# Minibinder design against a THUMP domain-containing protein

The target is a THUMP domain-containing protein from Candidatus Marsarchaeota.

Target sequence: MTGPAWLKSDEDLECEEPKAYVVVCSKAGKENSAFTEALDVLILSEAKPVLLKRTKTGGVFVFSISKDAAGRARALFKRGCAAISNVLYGEKVFTNMHELEGVLKSERVSIRIREKGDAFKDLQERSGSKASVLEVFEECAFLCTQKWV

Starting binder: DVDEIFEGFFPAFRKIINANPNKSKLYFRLPDNSWALYDRDKGTLTAYKLLDDELYVKVYKLVEQ

Computed backbone of the complex, before any changes:
């Protein structure tokens, strides 16, 4: 199926855009509503969201977004979210413990382990700033530097 | 395939796009976790579909007439 005659597919979706990351946590029991709500915000913000992770429980999920859309997305998330309890924003992702050495020296960075895996098996959760949080998944970790909700 | 999911909605999109020439952006929220965003300045319609925790995306460009 080739779509309607007045449209044609754009084969090149891969722009060289600076990327950022948004970690969203749902309210308990509202996981699917939170997921849809976050997509509504991100799509309306023109953030070009790509889903990178969703936990098995479905309550925590991560999107990459266009960095240009961060201000619009933040504004829309802050207007109110019915099913979302927390939204964090960051610009860095890490794939191994060696990359984290500098981050881990900062006592202000909270560590939250959302999925266990071999890449970060030696990390332990710790409390720090609520606005500076390393969100750790099985194969990647996102350094969030802003709390939007 | 994204084309098949949106096939029944494309005529409605075209009608609404043409009826709102002064709006540079049009947002379409559809049933079954589907979205479309039209950007008049770029001449693009971006379609999104969430299926089985995968977000599918396809960009269409208006054919010049």
């Amino acid at each position: 199926m080739t779509g309607p005659a007045w449209l044609k597919s754009d084969e090149d979706l891969e722009c060289e855009e600076p990327k950022a990351y948004v970690v969203v946590c749902s309210k308990a029991g509202k996981e699917n509503s939170a997921f849809t709500e976050a997509l509504d915000v991100l799509i309306l913000s023109e953030a070009k969201p790509v889903l990178l992770k969703r936990t098995k429980t479905g309550g925590v999920f991560v999107f990459s977004i266009s960095k240009d859309a961060a201000g619009r997305a933040r504004a829309l998330f802050k207007r109110g979210c019915a099913a979302i309890s927390n939204v964090l924003y960051g610009e860095k992702v890490f794939t191994n413990m060696h990359e984290l050495e500098g981050v881990l020296k900062s006592e202000r960075v909270s560590i939250r382990i959302r999925e266990k895996g071999d890449a970060f098996k030696d990390l332990q959760e710790r409390s720090g700033s609520k606005a500076s949080v390393l969100e750790v998944f099985e194969e990647c970790a996102f350094l969030c530097t802003q709390k939007w909700v | 395939d994204v084309d098949e999911i949106f096939e029944g909605f494309f005529p409605a999109f075209r009608k609404i796009i043409n009826a709102n020439p002064n709006k540079s952006k049009l947002y379409f929220r559809l049933p079954d976790n589907s979205w479309a965003l039209y950007d008049r300045d770029k001449g693009t319609l971006t379609a999104y579909k969430l299926l089985d925790d995968e977000l599918y995306v396809k960009v269409y460009k208006l054919v010049e007439q």

All structures and binding effects here are computed predictions, not measurements.

## Candidate 1

Q: Do the swaps Tyr27Phe, Arg29Lys and Ser34Val give a better predicted binder than the starting design?

A: Yes, and it becomes the current lead. Phe27 loses the tyrosine's hydrogen bond to target Asp40 but still rests against target Ile43 and Leu44, greasy neighbours that may suit a plain ring. Lys29 keeps the salt bridge to Asp40, and position 34 makes no lasting contact either way. No single swap can be credited.

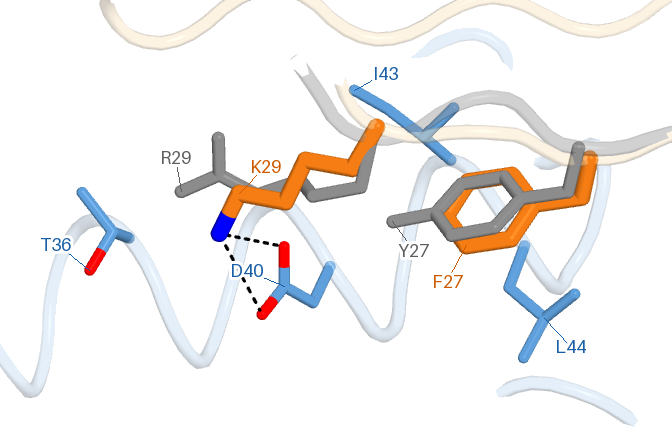
Tyr27Phe and Arg29Lys near target Asp40, Ile43 and Leu44, with old side chains gray, new ones orange and target residues blue. These views use one predicted model apiece and draw its polar contacts as dashes; the text follows the consensus of the predictions, so the two can differ.

## Candidate 2

Q: Do Asp3Leu, Arg14Asp, Phe27Leu and Asp53Gln strengthen or weaken the modelled complex?

A: They weaken it greatly, leaving no reliable pose. Leu27 offers target Ile43 and Leu44 less surface, and neutral Gln53 cannot form a salt bridge with target Arg54. The swaps also alter the binder's first helix, where Arg14 lay against target Trp6.

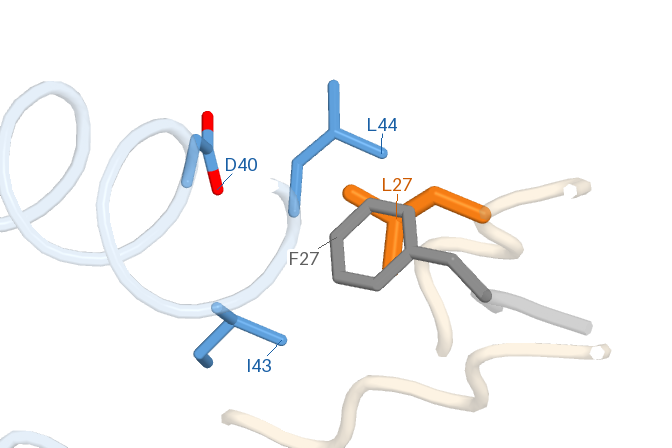
Phe27Leu near target Asp40, Ile43 and Leu44.

## Candidate 3

Q: Would you expect Ile16Val, Asn22Gly, Val59Glu and Tyr60Phe to loosen the binder's hold?

A: No, the predicted hold tightens, making this the current lead. The pose shifts: the binder's fourth strand gives up Val59's backbone pairing with target Asp10 and Tyr60's contacts with target Leu7, Lys8 and Ser9. None of the new residues touches the target steadily. The contacts don't explain the gain, but suggest that the target's N-terminal stretch is dispensable.

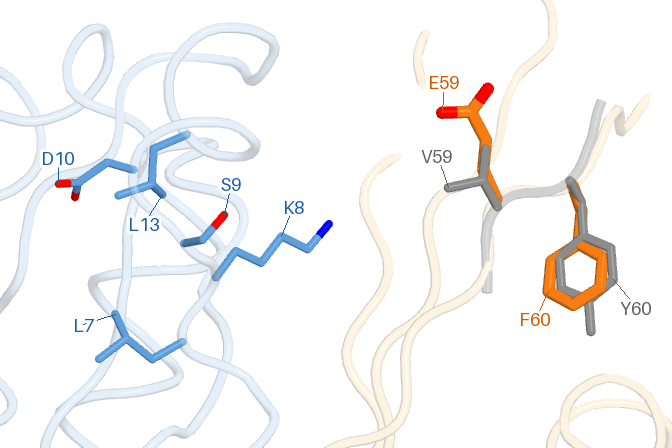
Val59Glu and Tyr60Phe with target Leu7, Lys8, Ser9, Asp10 and Leu13.

## Candidate 4

Q: How would Asn33Ser and Leu55Glu change predicted engagement with the target?

A: It weakens sharply, and no trustworthy pose remains. Binder Asn33 only grazed target Thr36, whereas Leu55 nestled against target Leu39 and Pro49. Placing a charge on that nonpolar patch is the likelier problem.

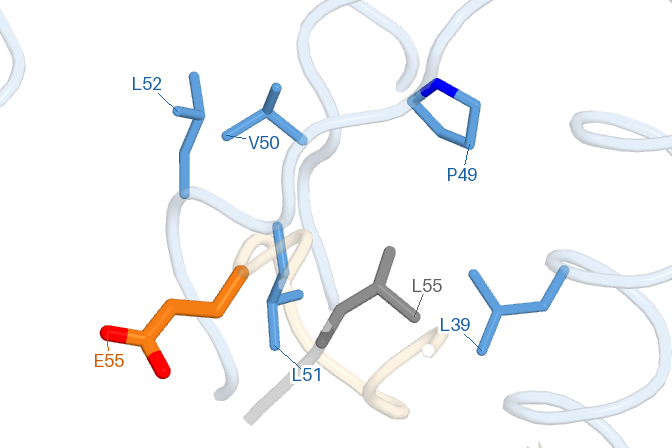
Leu55Glu overlaid on the lead's pose, near target Leu39 and Pro49.

## Candidate 5

Q: Is the Lys29Asn, Asn33Thr, Trp35Phe and Asp53Tyr version predicted to bind better than the current lead?

A: No, far worse, with its placement uncertain. The swaps remove the charges that paired with target Asp40 and Arg54. Phe35 also lacks the ring NH through which tryptophan bonded to Asp40 while covering target Leu39 and Ile43.

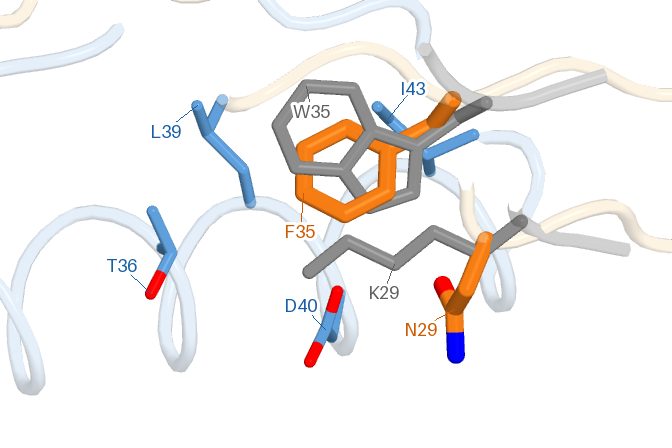
Trp35Phe and Lys29Asn overlaid on the lead's pose, near target Leu39, Asp40 and Ile43.

## Candidate 6

Q: Do Lys25Arg, Phe27Gly, Asp53Ser and Leu55Glu strengthen or weaken the predicted complex?

A: They weaken it severely, and no convincing pose emerges. Arg25 could still pair with target Glu46, but Gly27 has no side chain to cover target Ile43 and Leu44. Ser53 drops the charge facing target Arg54, and Glu55 again replaces a nonpolar contact.

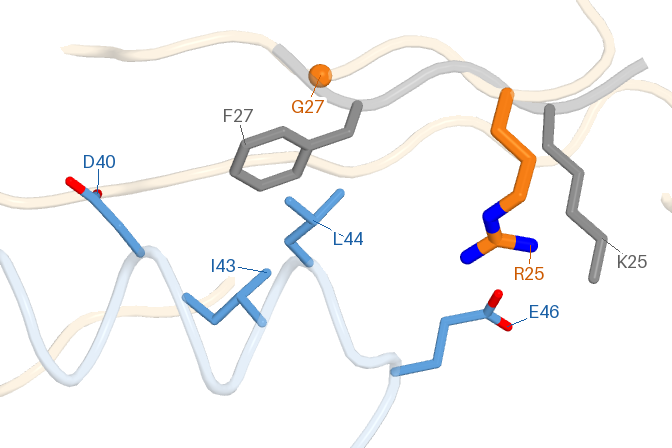
Phe27Gly and Lys25Arg overlaid on the lead's pose, near target Ile43, Leu44 and Glu46.

## Candidate 7

Q: Would you expect Asn33Met, Tyr48Trp and Leu55Lys to loosen the hold?

A: Yes, drastically: the prediction finds no dependable pose. Binder Tyr48 lay against target Ile43 and Pro49, where tryptophan may be too bulky. Lys55 brings a charge to target Leu39 and Pro49, plausibly no more welcome than glutamate's.

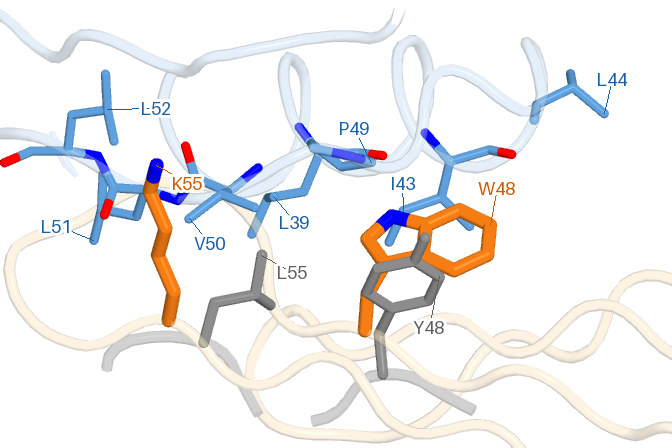
Tyr48Trp and Leu55Lys overlaid on the lead's pose, near target Leu39, Ile43 and Pro49.

## Candidate 8

Q: How would Phe27Tyr and Trp35Phe change modelled engagement?

A: It falls steeply, leaving the pose unresolved. Tyr27 restores a residue that sat against target Ile43 and Leu44 in the starting design. Suspicion therefore falls more on Phe35, which is smaller than tryptophan and cannot donate a hydrogen bond to target Asp40.

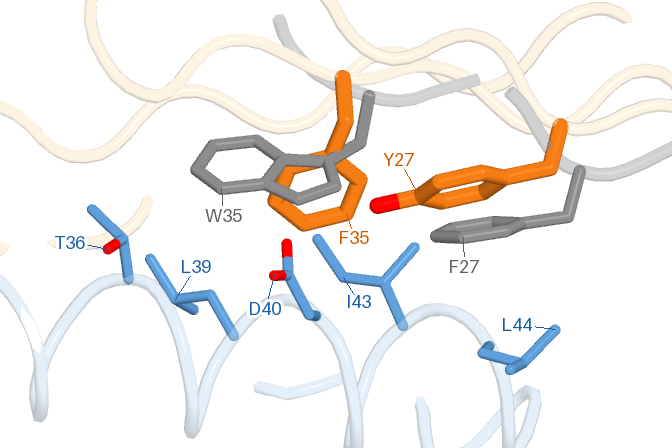
Trp35Phe and Phe27Tyr overlaid on the lead's pose, near target Leu39, Asp40, Ile43 and Leu44.

## Candidate 9

Q: Do Lys25Glu, Asn33Glu and Leu55Phe make a better predicted binder?

A: No, a much poorer one, without a credible pose. Glu25 puts a like charge where lysine paired with target Glu46. Phe55 stays nonpolar, but its ring may fit target Leu39 and Pro49 badly.

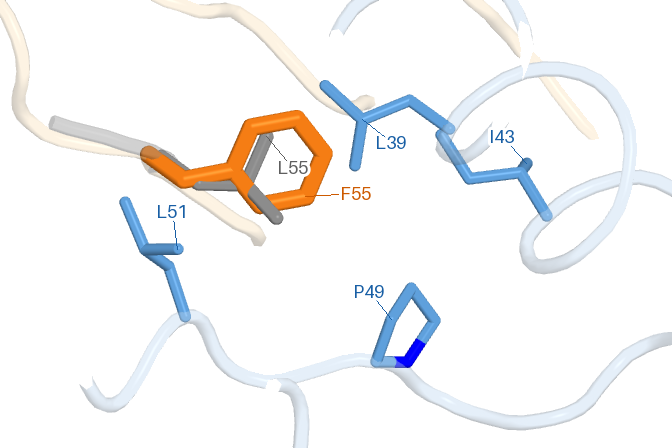
Leu55Phe overlaid on the lead's pose, near target Leu39 and Pro49.

## Candidate 10

Q: Do Lys29Phe and Leu55Met strengthen or weaken the computed complex?

A: They weaken it greatly, and the binder cannot be placed reliably. Phe29 forfeits the salt bridge to target Asp40. Met55 is chemically the milder change, though it may not match leucine's shape against target Leu39 and Pro49.

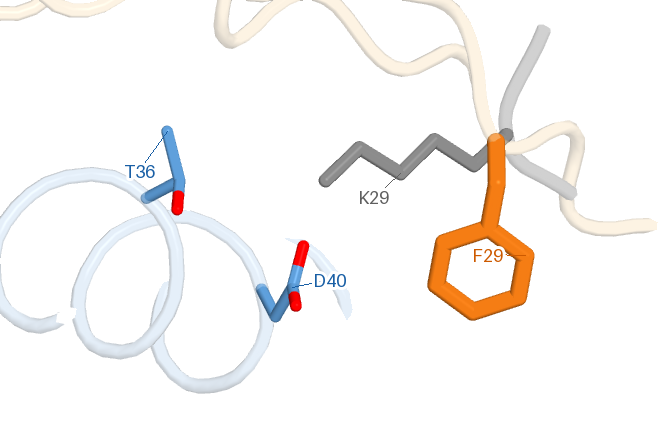
Lys29Phe overlaid on the lead's pose, near target Thr36 and Asp40.

## Candidate 11

Q: Would you expect Asn33Leu and Leu50Ala to loosen the hold?

A: No, it is predicted to tighten, and this becomes the current lead. Ala50 still meets target Phe35, and Leu33, in a binder loop, only brushes target Thr36, as asparagine did. Binder Trp35 now reaches Thr36 too. The smaller alanine may let the sheet settle closer, but neither swap is tested alone.

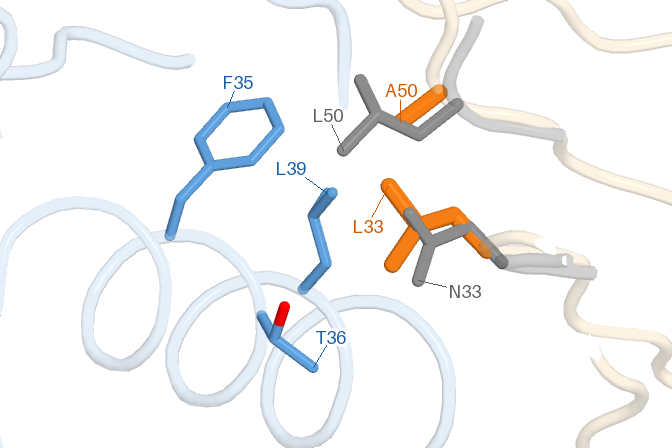
Leu50Ala and Asn33Leu near target Phe35, Thr36 and Leu39.

## Candidate 12

Q: How would Trp35Arg and Leu37Met change predicted engagement?

A: It weakens greatly. Arg35 forms a salt bridge with target Asp40 and still touches target Ile43, but loses target Thr36 and Leu39. Met37 adds target Leu44 to its Ile43 contact. These gains apparently cannot replace tryptophan's broad ring.

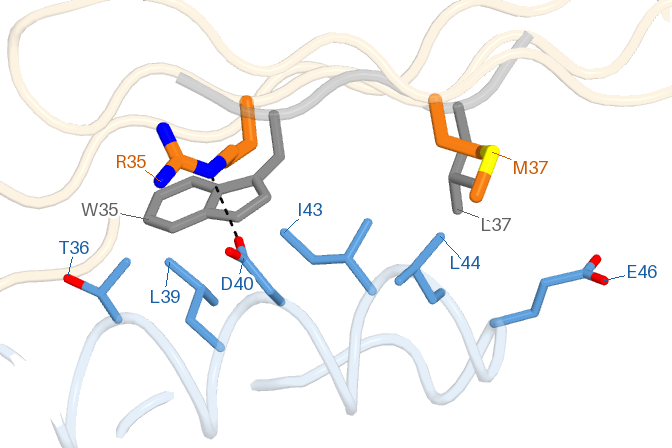
Trp35Arg and Leu37Met near target Thr36, Leu39, Asp40, Ile43 and Leu44.

## Candidate 13

Q: Is the Phe28Ile, Trp35Arg and Leu51Ile version a better predicted binder than the current lead?

A: No, it is poorer. Binder positions 28 and 51 make no steady contact before or after. Arg35 again trades target Thr36 and Leu39 for a salt bridge, while binder Leu37 and Leu55 slip off target Ile43 and Pro49, respectively. This second loss with arginine suggests that tryptophan's coverage matters.

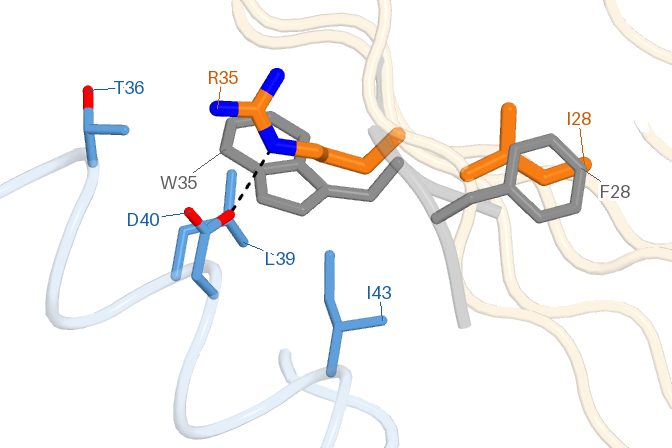
Trp35Arg and Phe28Ile with target Thr36, Leu39, Asp40 and Ile43.

## Candidate 14

Q: Do Lys25Leu, Lys29Arg, Leu37Met and Tyr48Arg strengthen or weaken the modelled complex?

A: They weaken it severely, leaving no believable pose. Leu25 cannot pair with target Glu46, and Arg48 sets a charge against nonpolar target Ile43 and Pro49. Arg29 is less suspect, having paired with target Asp40 in the starting design.

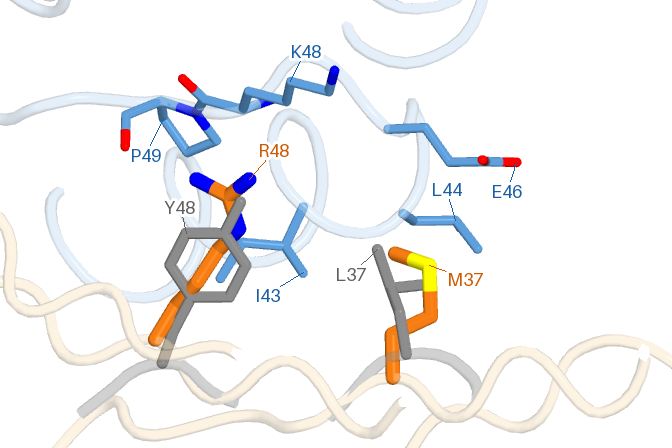
Tyr48Arg and Leu37Met overlaid on the lead's pose, near target Ile43, Leu44 and Pro49.

## Candidate 15

Q: Would you expect Lys29Asp, Tyr48Ile, Ala50Ser and Leu55Ile to loosen the hold?

A: Yes, the predicted hold is far looser and the pose uncertain. Asp29 probably repels target Asp40, and Ser50 brings a polar group to target Phe35. The two isoleucines also reshape the surface that met target Leu39, Ile43 and Pro49.

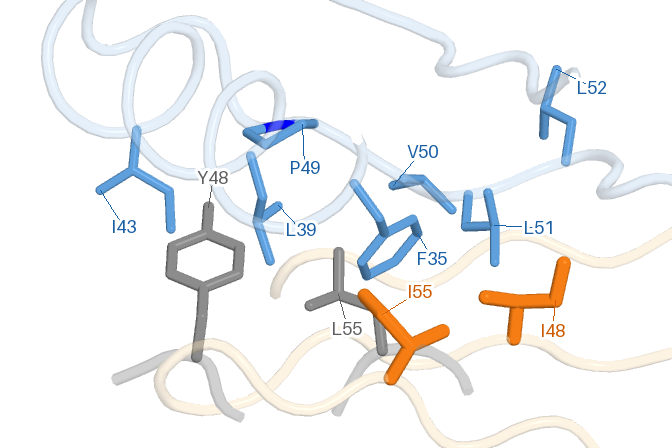
Leu55Ile and Tyr48Ile with target Phe35, Leu39, Ile43 and Pro49.

## Candidate 16

Q: How would Lys25Leu and Asp53Lys change computed engagement?

A: It weakens greatly, and the binder adopts a different pose. The salt bridges to target Glu46 and Arg54 both vanish, and neither new residue finds a steady partner. Those pairs may help position the sheet.

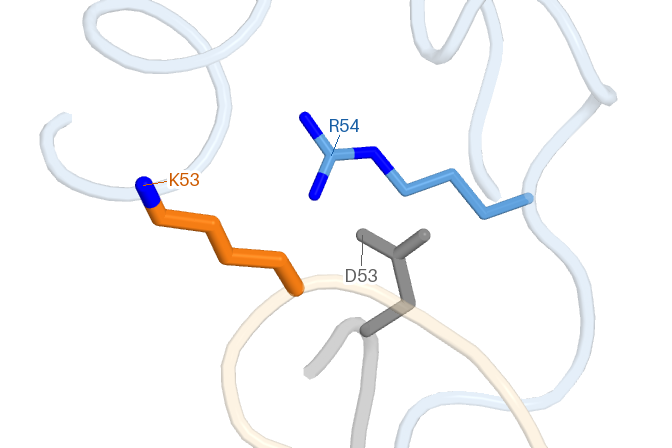
Asp53Lys with target Arg54.

## What the predictions favor

Candidate 11 is the best overall, with a confidently modelled interface and far better predicted binding than the start. It carries the swaps from candidates 1, 3 and 11.

Final binder: DVDEIFEGFFPAFRKVINANPGKSKLFFKLPDLVWALYDRDKGTLTAYKALDDELYVKEFKLVEQ

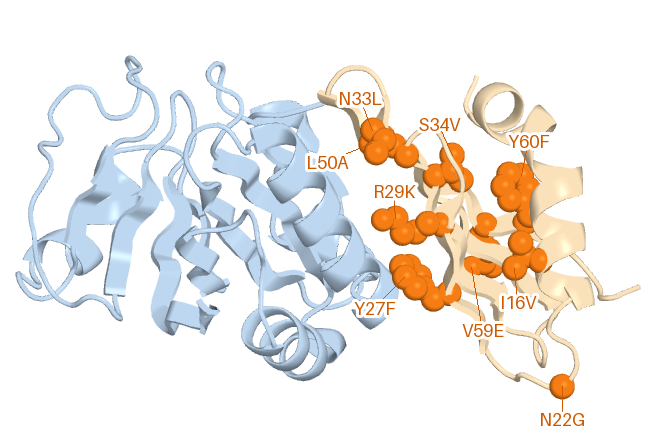
The final complex, with the target pale blue, the binder pale orange and side chains that differ from the start as orange spheres.

Swaps always come in groups, so individual preferences are inferred. The predictions favor a binder sheet that covers the target's nonpolar helix face and nearby Pro49. Binder Trp35 spans target Thr36, Leu39 and Ile43 and hydrogen-bonds to Asp40. Around it, Phe27 covers target Ile43 and Leu44, Leu37 meets Ile43, Tyr48 meets Ile43 and Pro49, and Leu55 meets Leu39 and Pro49. A small alanine at binder position 50 suffices against target Phe35.

At the rim, the predictions favor complementary charges: binder Lys25 for target Glu46, Lys29 for Asp40 and Asp53 for Arg54. They argue against removing or reversing those charges, putting charges on the nonpolar patch, shrinking Phe27, or replacing Trp35, Tyr48 or Leu55, even with similar residues.